# Fitting a nanobody to a DUF5071 domain

The site on this DUF5071 domain-containing protein from Spirochaetota is mostly helical, with glutamates lying close to aromatic and aliphatic side chains. A binder has to cover the nonpolar surface without burying carboxylates that lack a partner.

Target sequence: MELSKNEYPFYKPILKDLFEWIQDINWPVARYIVPLLIKSGKDVLPIVKEILDSTDDVWKYWTLTCVISEMPPDILKGLEPDLLRIKNNPTTSEIMEELPQIALELLEKI

Starting nanobody: QVQLVESGGGLVQAGGSLRLSCAVSGRTFSTLVMGWFRQAPGKEREFVAGINRDGSITYVADSAKGRFTISRDNAKNSVYLQMDSLKPEDTALYYCAAISLSGTRYMGVELLYKYWGQGTQVTVSS

Computed backbone of the complex, before any changes:
Amino acid sequence: MELSKNEYPFYKPILKDLFEWIQDINWPVARYIVPLLIKSGKDVLPIVKEILDSTDDVWKYWTLTCVISEMPPDILKGLEPDLLRIKNNPTTSEIMEELPQIALELLEKI
Amino acid sequence: QVQLVESGGGLVQAGGSLRLSCAVSGRTFSTLVMGWFRQAPGKEREFVAGINRDGSITYVADSAKGRFTISRDNAKNSVYLQMDSLKPEDTALYYCAAISLSGTRYMGVELLYKYWGQGTQVTVSS
Repeated sequence: MELSKNEYPFYKPILKDLFEWIQDINWPVARYIVPLLIKSGKDVLPIVKEILDSTDDVWKYWTLTCVISEMPPDILKGLEPDLLRIKNNPTTSEIMEELPQIALELLEKI
Repeated sequence: QVQLVESGGGLVQAGGSLRLSCAVSGRTFSTLVMGWFRQAPGKEREFVAGINRDGSITYVADSAKGRFTISRDNAKNSVYLQMDSLKPEDTALYYCAAISLSGTRYMGVELLYKYWGQGTQVTVSS
């Protein structure tokens, strides 16, 4: 709740640190951080691209399903190449985390 | 927008049964992953059961396993929670909820659920 009192852009300098708190969505703080990430708009894109290039496939899942899924199509379009990679050329671990189907569904919103 | 309306709650004695229903409108029901959550007084809301789009995969929380069954009827745009062998600790406000993305690994995660009903009260007396 306290983090929701910090209006964007005050938390822009710590935006990457905020994404680290959703690596485990079950942490109690995650419910307060997810809305702040959504409100950050297109500024999330460089960080999300970095997450989608990482090896933490569960973190990718939470990022896409909890944050990116709530964003307007023009922001999703900035992730089109990354989503196409996951859809068409997923790793084995990404397949196990159901990421290709999530990527497909997000691409359909563009 | 998706609208979810729960019904079927009430007062029941321990050992009894209730069937909760949730009617869904405003979106194509067959594209939704559905779940039931509950919140007892003074406690955090917790996952009870979930069901994928075609009903082929269900998950029931350990506290309810063997006693509760989730089902859906896509022709009636409805999801159901059959609750048997009810205990006083099952007393709670029960919510129907929905996820619009596919994905079954994490049905128990509240943050994935974007659409919520207002809840129906279940009270189990000893």

Numbering is sequential along each chain, not an antibody scheme. All structures and outcomes are computed, so each verdict comes from a model of the interface and not from an experiment. Each step makes substitutions in the nanobody and is compared with the working design, the best so far.

## 1. R53Y and L101V

Binder R53, in CDR2, forms a salt bridge with target E105, while L101, in CDR3, rests against target T65. Together, R53Y and L101V are predicted to destabilize the complex and are dropped. The variant has no reliable pose. Losing a charge and shortening a nonpolar contact could each contribute.

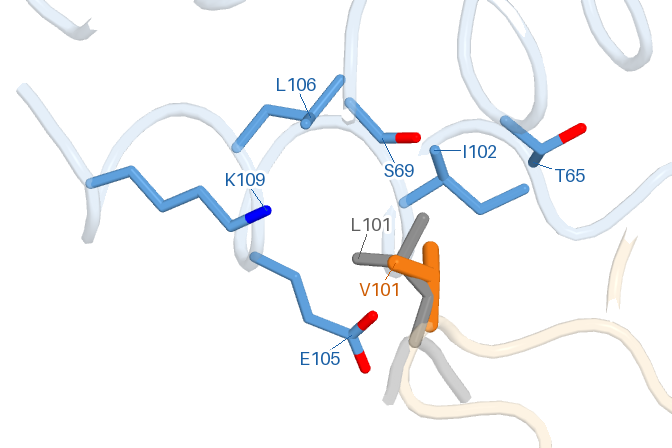
L101V is shown near target T65, I102 and E105, with the old side chain in gray, the new one in orange and target residues in blue. Throughout, dashed lines are the polar contacts of just the one model drawn; only those that persist from model to model count as bonds in the text.

## 2. R105N and Y106R

In CDR3, R105 lies along target E97 and E98 and pairs with the charge of E97. Y106 packs against target Y61 and W62 and hydrogen-bonds to E97. The combination of R105N and Y106R is predicted to be strongly deleterious and is discarded. The model cannot place it with confidence. Moving the positive charge along by one residue probably replaces neither the original salt bridge nor the aromatic packing.

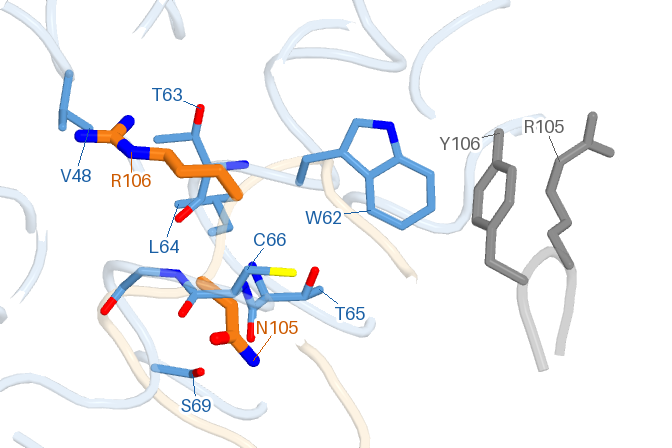
Y106R and R105N are overlaid on the earlier design's pose, near target W62, T65 and C66.

## 3. V109I and L111Y

Both substitutions enlarge nonpolar CDR3 residues: V109 touches target I25 and W62, and L111 touches target I25, A30 and R31. The variant is predicted to bind more weakly, so the working design stands. Its pose is uncertain. Crowding around target I25 is plausible, though either substitution could be responsible.

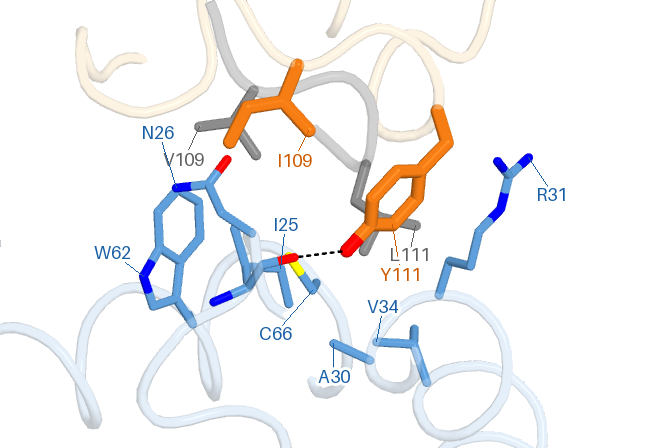
L111Y and V109I appear with target I25, R31, V34 and W62.

## 4. L111F

L111F alone puts a ring in place of the leucine that meets target I25, A30 and R31. It is expected to reduce affinity and is not kept. Again no dependable pose emerges. This patch seems to suit a branched aliphatic chain better than a flat ring, which could also account for step 3.

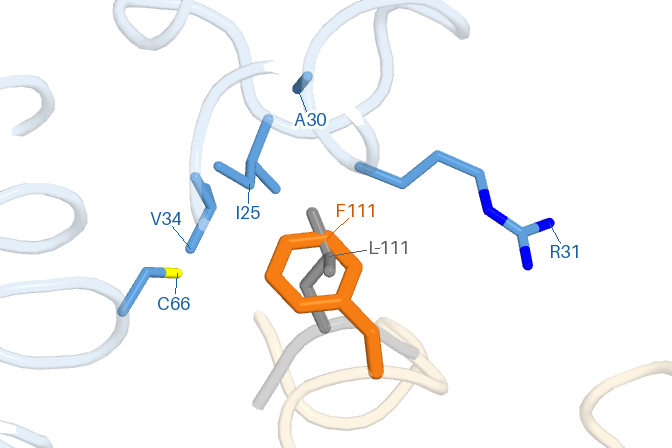
L111F is drawn beside target I25, A30, R31 and V34.

## 5. R105T and K114R

Binder R105 forms a salt bridge with target E97, and K114, also in CDR3, forms one with target E70. R105T with K114R is predicted to be deleterious, and neither is retained. The binding geometry is unresolved. Arginine preserves the charge at 114, so the short, neutral threonine at 105 is the likelier cause, although it is not tested alone.

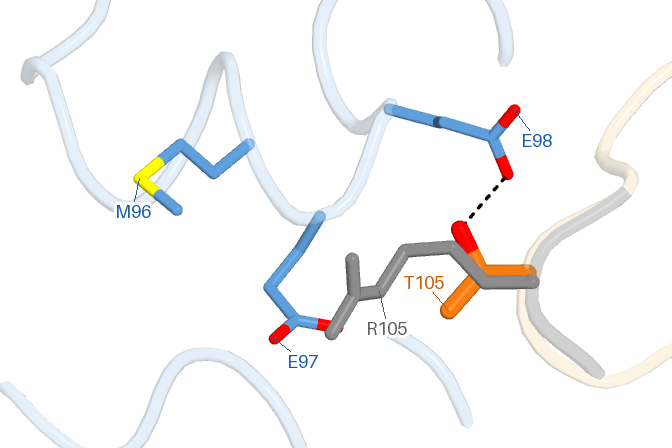
R105T is shown with target M96, E97 and E98.

## 6. K114Y

K114Y removes the charge from the side chain that packs against target E70 and pairs with it. The substitution is predicted to be neutral, and lysine stays. Tyrosine still leans on E70 without the salt bridge. Elsewhere, binder S100 gains a hydrogen bond to target K109, binder R27 comes close to that same positive charge, and binder T104 loses a hydrogen bond to target E98. The E70 salt bridge appears dispensable, at least when other contacts adjust.

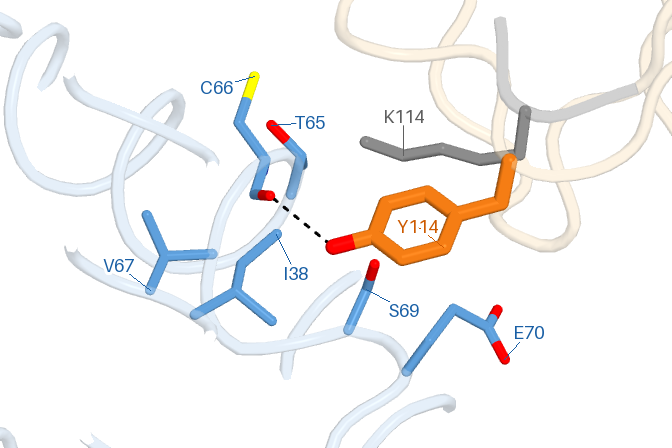
K114Y is shown among target T65, C66, S69 and E70.

## 7. V109W

V109W puts the largest side chain where valine sits against target I25 and W62. It is predicted to destabilize the complex severely and is rejected. With no trustworthy pose to inspect, the simplest inference is that an indole needs more room than this position offers.

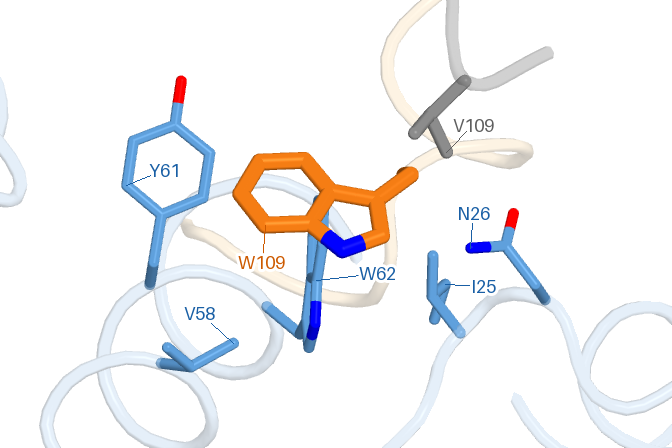
V109W is overlaid on the earlier design's pose, near target I25, N26, Y61 and W62.

## 8. L101R and R105H

Binder L101 packs against target T65, and R105 reaches target E97 and E98. L101R with R105H is expected to reduce affinity sharply, leaving the working design unchanged. The model finds no convincing placement. Histidine is shorter than arginine and mostly uncharged, so it is unlikely to preserve the salt bridge to E97, and a charge at 101 may add its own cost.

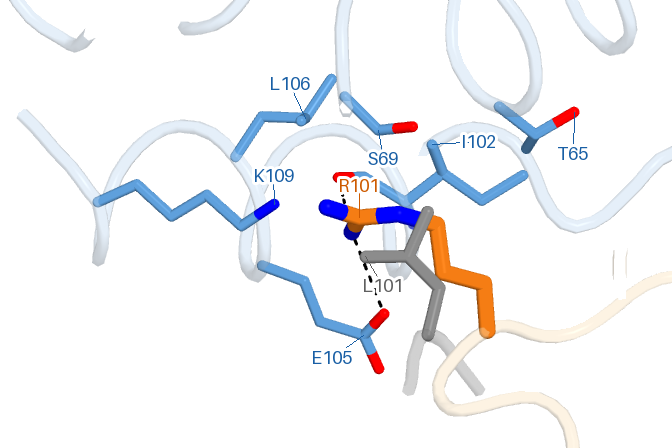
L101R appears with target T65, S69, I102 and E105.

## 9. L112R

L112R introduces a charge at a CDR3 position that covers target Y61, W62 and T65. Predicted affinity is essentially unchanged, and leucine is retained. Arginine keeps the packing against both rings and hydrogen-bonds to Y61, but no longer rests on T65. Its long aliphatic stem probably does much of the work of leucine.

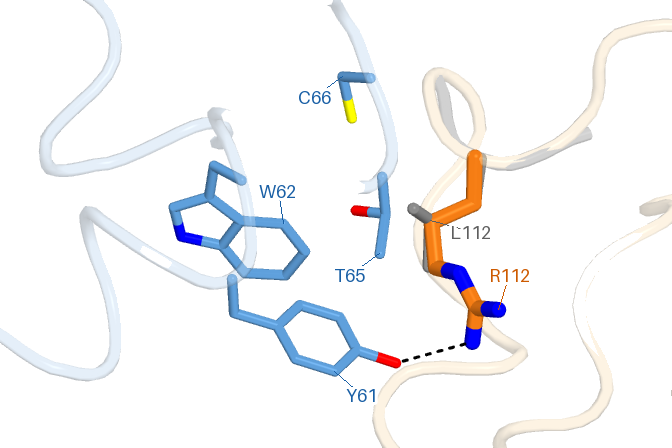
L112R is drawn with target Y61, W62, T65 and C66.

## 10. G103L and R105Y

G103, in CDR3, only grazes target Y61 and E98, while R105 holds the salt bridge to target E97. With G103L and R105Y, the nanobody is predicted to bind much more weakly, and both are dropped. No pose is well supported. Tyrosine cannot balance the carboxylate's charge, and leucine may be too bulky for the space beside Y61.

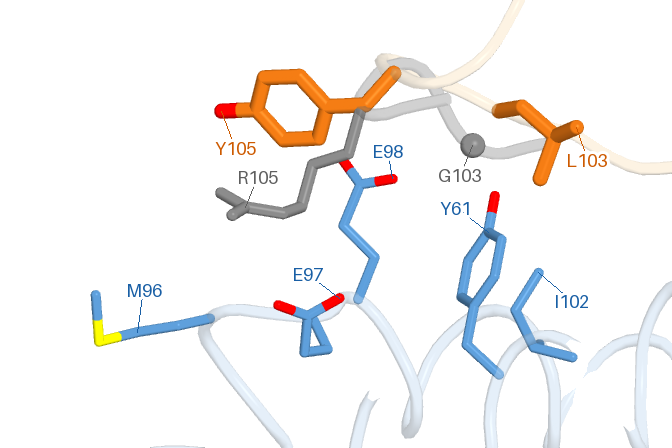
R105Y and G103L are shown near target Y61, E97, E98 and I102.

## 11. L32K and I99R

Neither L32 in CDR1 nor I99 in CDR3 makes a consistent target contact. Substituting L32K and I99R is predicted to stabilize the complex, and both enter the working design. K32 forms a salt bridge with target E105, while R99 just brushes target Y61. Binder R105 gains a backbone hydrogen bond to target E98. Binder R53 loses its salt bridge to E105, framework E44 loses its own to target R31, and V109 leaves target W62. Extra positive charge plausibly suits this acidic surface, but the credit cannot be divided.

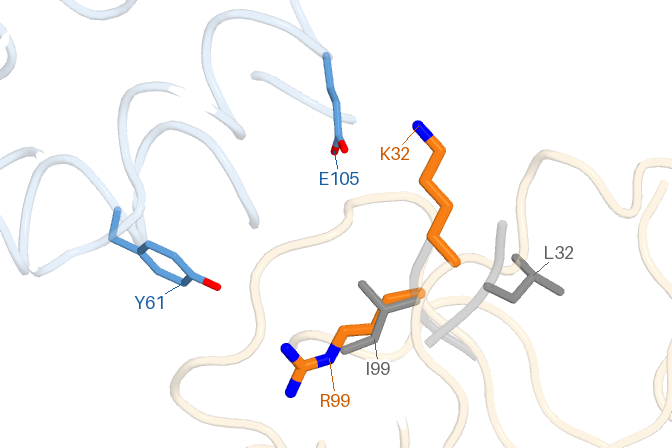
L32K and I99R are shown with target Y61 and E105.

## 12. Y106V and L112Y

In the working design, Y106 packs against target Y61 and hydrogen-bonds to target E97, and L112 touches target C66. Y106V with L112Y is predicted to be deleterious and is set aside. The pose shifts: V106 has no lasting contact, while Y112 meets target I25, V34 and C66. The binder also loses the K32 salt bridge and the T104 backbone hydrogen bond to target E98. A ring at 112 apparently does not make up for the one removed from 106.

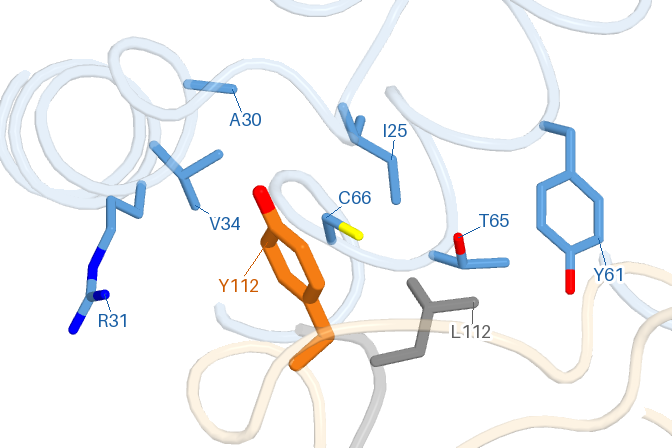
L112Y appears among target I25, V34, Y61 and C66.

## 13. V109T and L111I

Binder V109 now only skims target I25 and N26, while L111 contacts target I25, R31 and C66. V109T and L111I together are expected to enhance affinity and are carried forward. T109 packs against target W62, and I111 against I25, V34 and C66. Binder L101 now reaches target E105, and R105 adds packing with target Y61 and a hydrogen bond to the backbone of target M96. Reshaping these side chains without adding bulk may seat the loop better. The K32 salt bridge disappears, so it seems inessential.

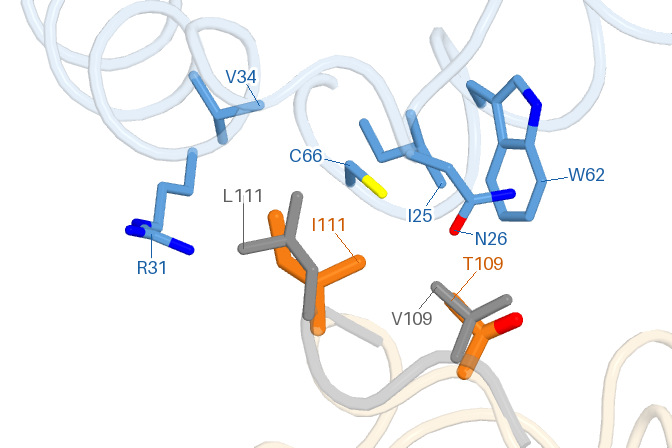
L111I and V109T are drawn with target I25, V34, W62 and C66.

## 14. G103P and Y106P

Binder G103 lightly touches target E98 and E105. Y106 packs against target Y61, W62 and E97 and hydrogen-bonds to E97. G103P with Y106P is predicted to destabilize the complex greatly, and the pair is discarded. The pose cannot be assigned reliably. Prolines restrict the backbone and lack an amide hydrogen, so they may distort the loop in addition to removing the tyrosine's contacts.

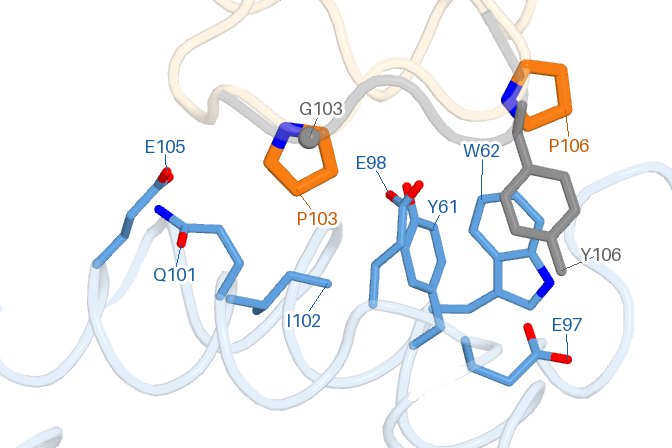
Y106P and G103P are shown near target Y61, W62, E97 and E98.

## 15. G103S

G103S alone adds a small hydroxyl-bearing side chain where glycine makes only glancing contact with target E98 and E105. It is predicted to be beneficial and joins the working design. Serine hydrogen-bonds to target Y61 and E98 and packs against Y61 and I102, although binder R105 loses its backbone hydrogen bond to E98. The likely explanation is a small gap with a polar lining, which serine fills and which may not accept leucine or proline.

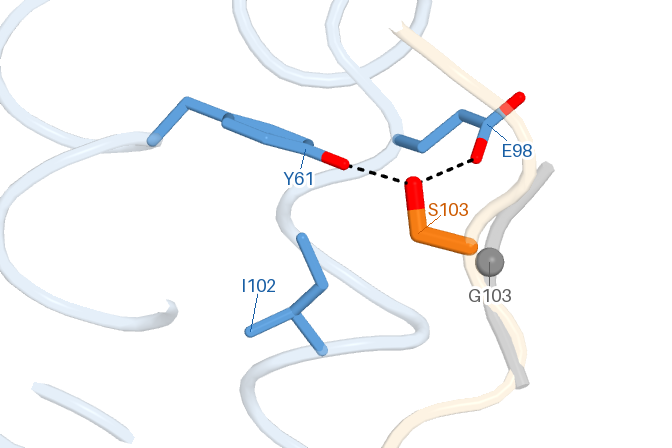
G103S is shown with target Y61, E98 and I102.

## 16. S100K and K114H

S100, in CDR3, makes marginal contact with target E70. K114 packs against E70, forms a salt bridge with it and hydrogen-bonds to the backbone of target T65. With S100K and K114H the design is predicted to bind more weakly, so neither is kept. K100 takes over the salt bridge, and H114 touches and hydrogen-bonds to E70, but the bond to T65 is gone. That loss may matter, yet tyrosine at 114 was tolerated in step 6, so the contacts do not fully explain the result.

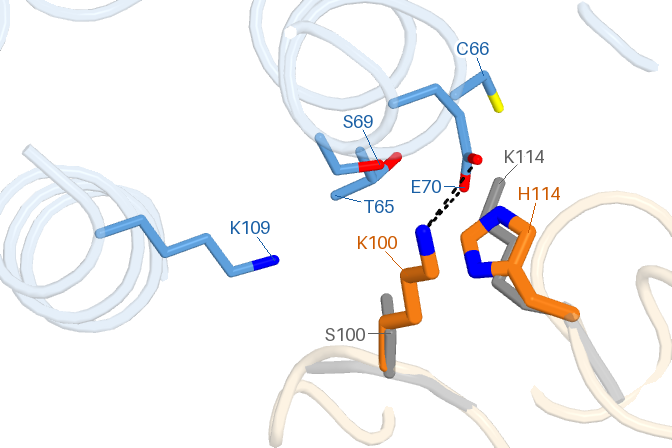
K114H and S100K appear near target T65, S69, E70 and K109.

## 17. T109I and L112R

Binder T109 rests on target W62, and L112 on target Y61 and W62. T109I with L112R is expected to reduce affinity and is not adopted. I109 contacts target I25 and W62, while R112 hydrogen-bonds to Y61 and packs against W62, T65 and C66. These contacts show no obvious defect. The neutral prediction for L112R in step 9 points toward the larger isoleucine, though the surrounding loop has changed since then.

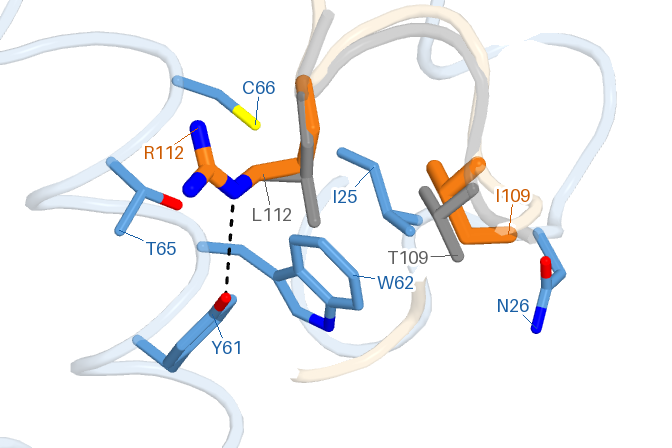
L112R and T109I are drawn with target I25, Y61, W62 and C66.

## The resulting design

The best design overall comes from step 15 and carries L32K, I99R, G103S, V109T and L111I. It is predicted to bind much more tightly than the starting nanobody, with a confidently modelled interface.

Final nanobody: QVQLVESGGGLVQAGGSLRLSCAVSGRTFSTKVMGWFRQAPGKEREFVAGINRDGSITYVADSAKGRFTISRDNAKNSVYLQMDSLKPEDTALYYCAARSLSSTRYMGTEILYKYWGQGTQVTVSS

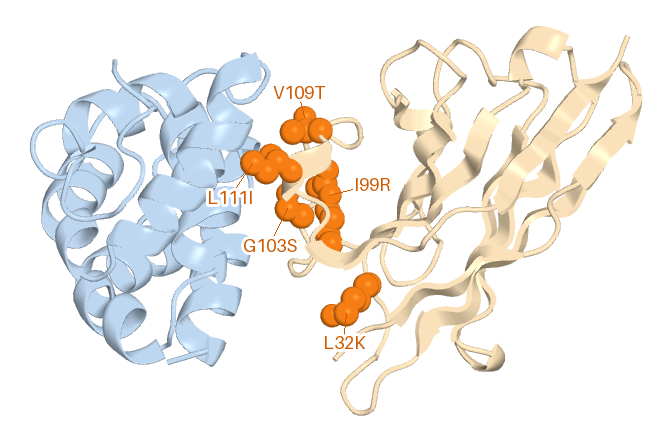
The whole complex is shown with the target in pale blue, the binder in pale orange and the side chains that differ from the start as orange spheres.

## What this target wants

The predictions favor a CDR3 that covers target Y61 and W62 while supplying partners to the nearby glutamates. Binder R105 and Y106 are central, combining a salt bridge and a hydrogen bond to target E97 with packing against the rings. Every variant replacing either is predicted to bind more weakly, although each also carries another substitution.

Small polar residues suit binder positions 102 to 104. S102 hydrogen-bonds to target E105, S103 to Y61 and E98, and T104 to E98 through the backbone. G103S is the only predicted gain isolated to one substitution.

For packing, the predictions favor binder L101 against target T65, a compact residue such as threonine at 109 against W62, and isoleucine at 111 against I25 and V34. Binder position 112 takes leucine, and in the starting design also arginine. K114 pairs with target E70, though tyrosine is tolerated there in the starting design. K32 and R99 are favored as a pair, without holding steady contacts in the final model.

The things to avoid are aromatic rings at binder positions 109 and 111 and, on the evidence of paired substitutions, leucine or proline at 103 and any loss of R105 or Y106.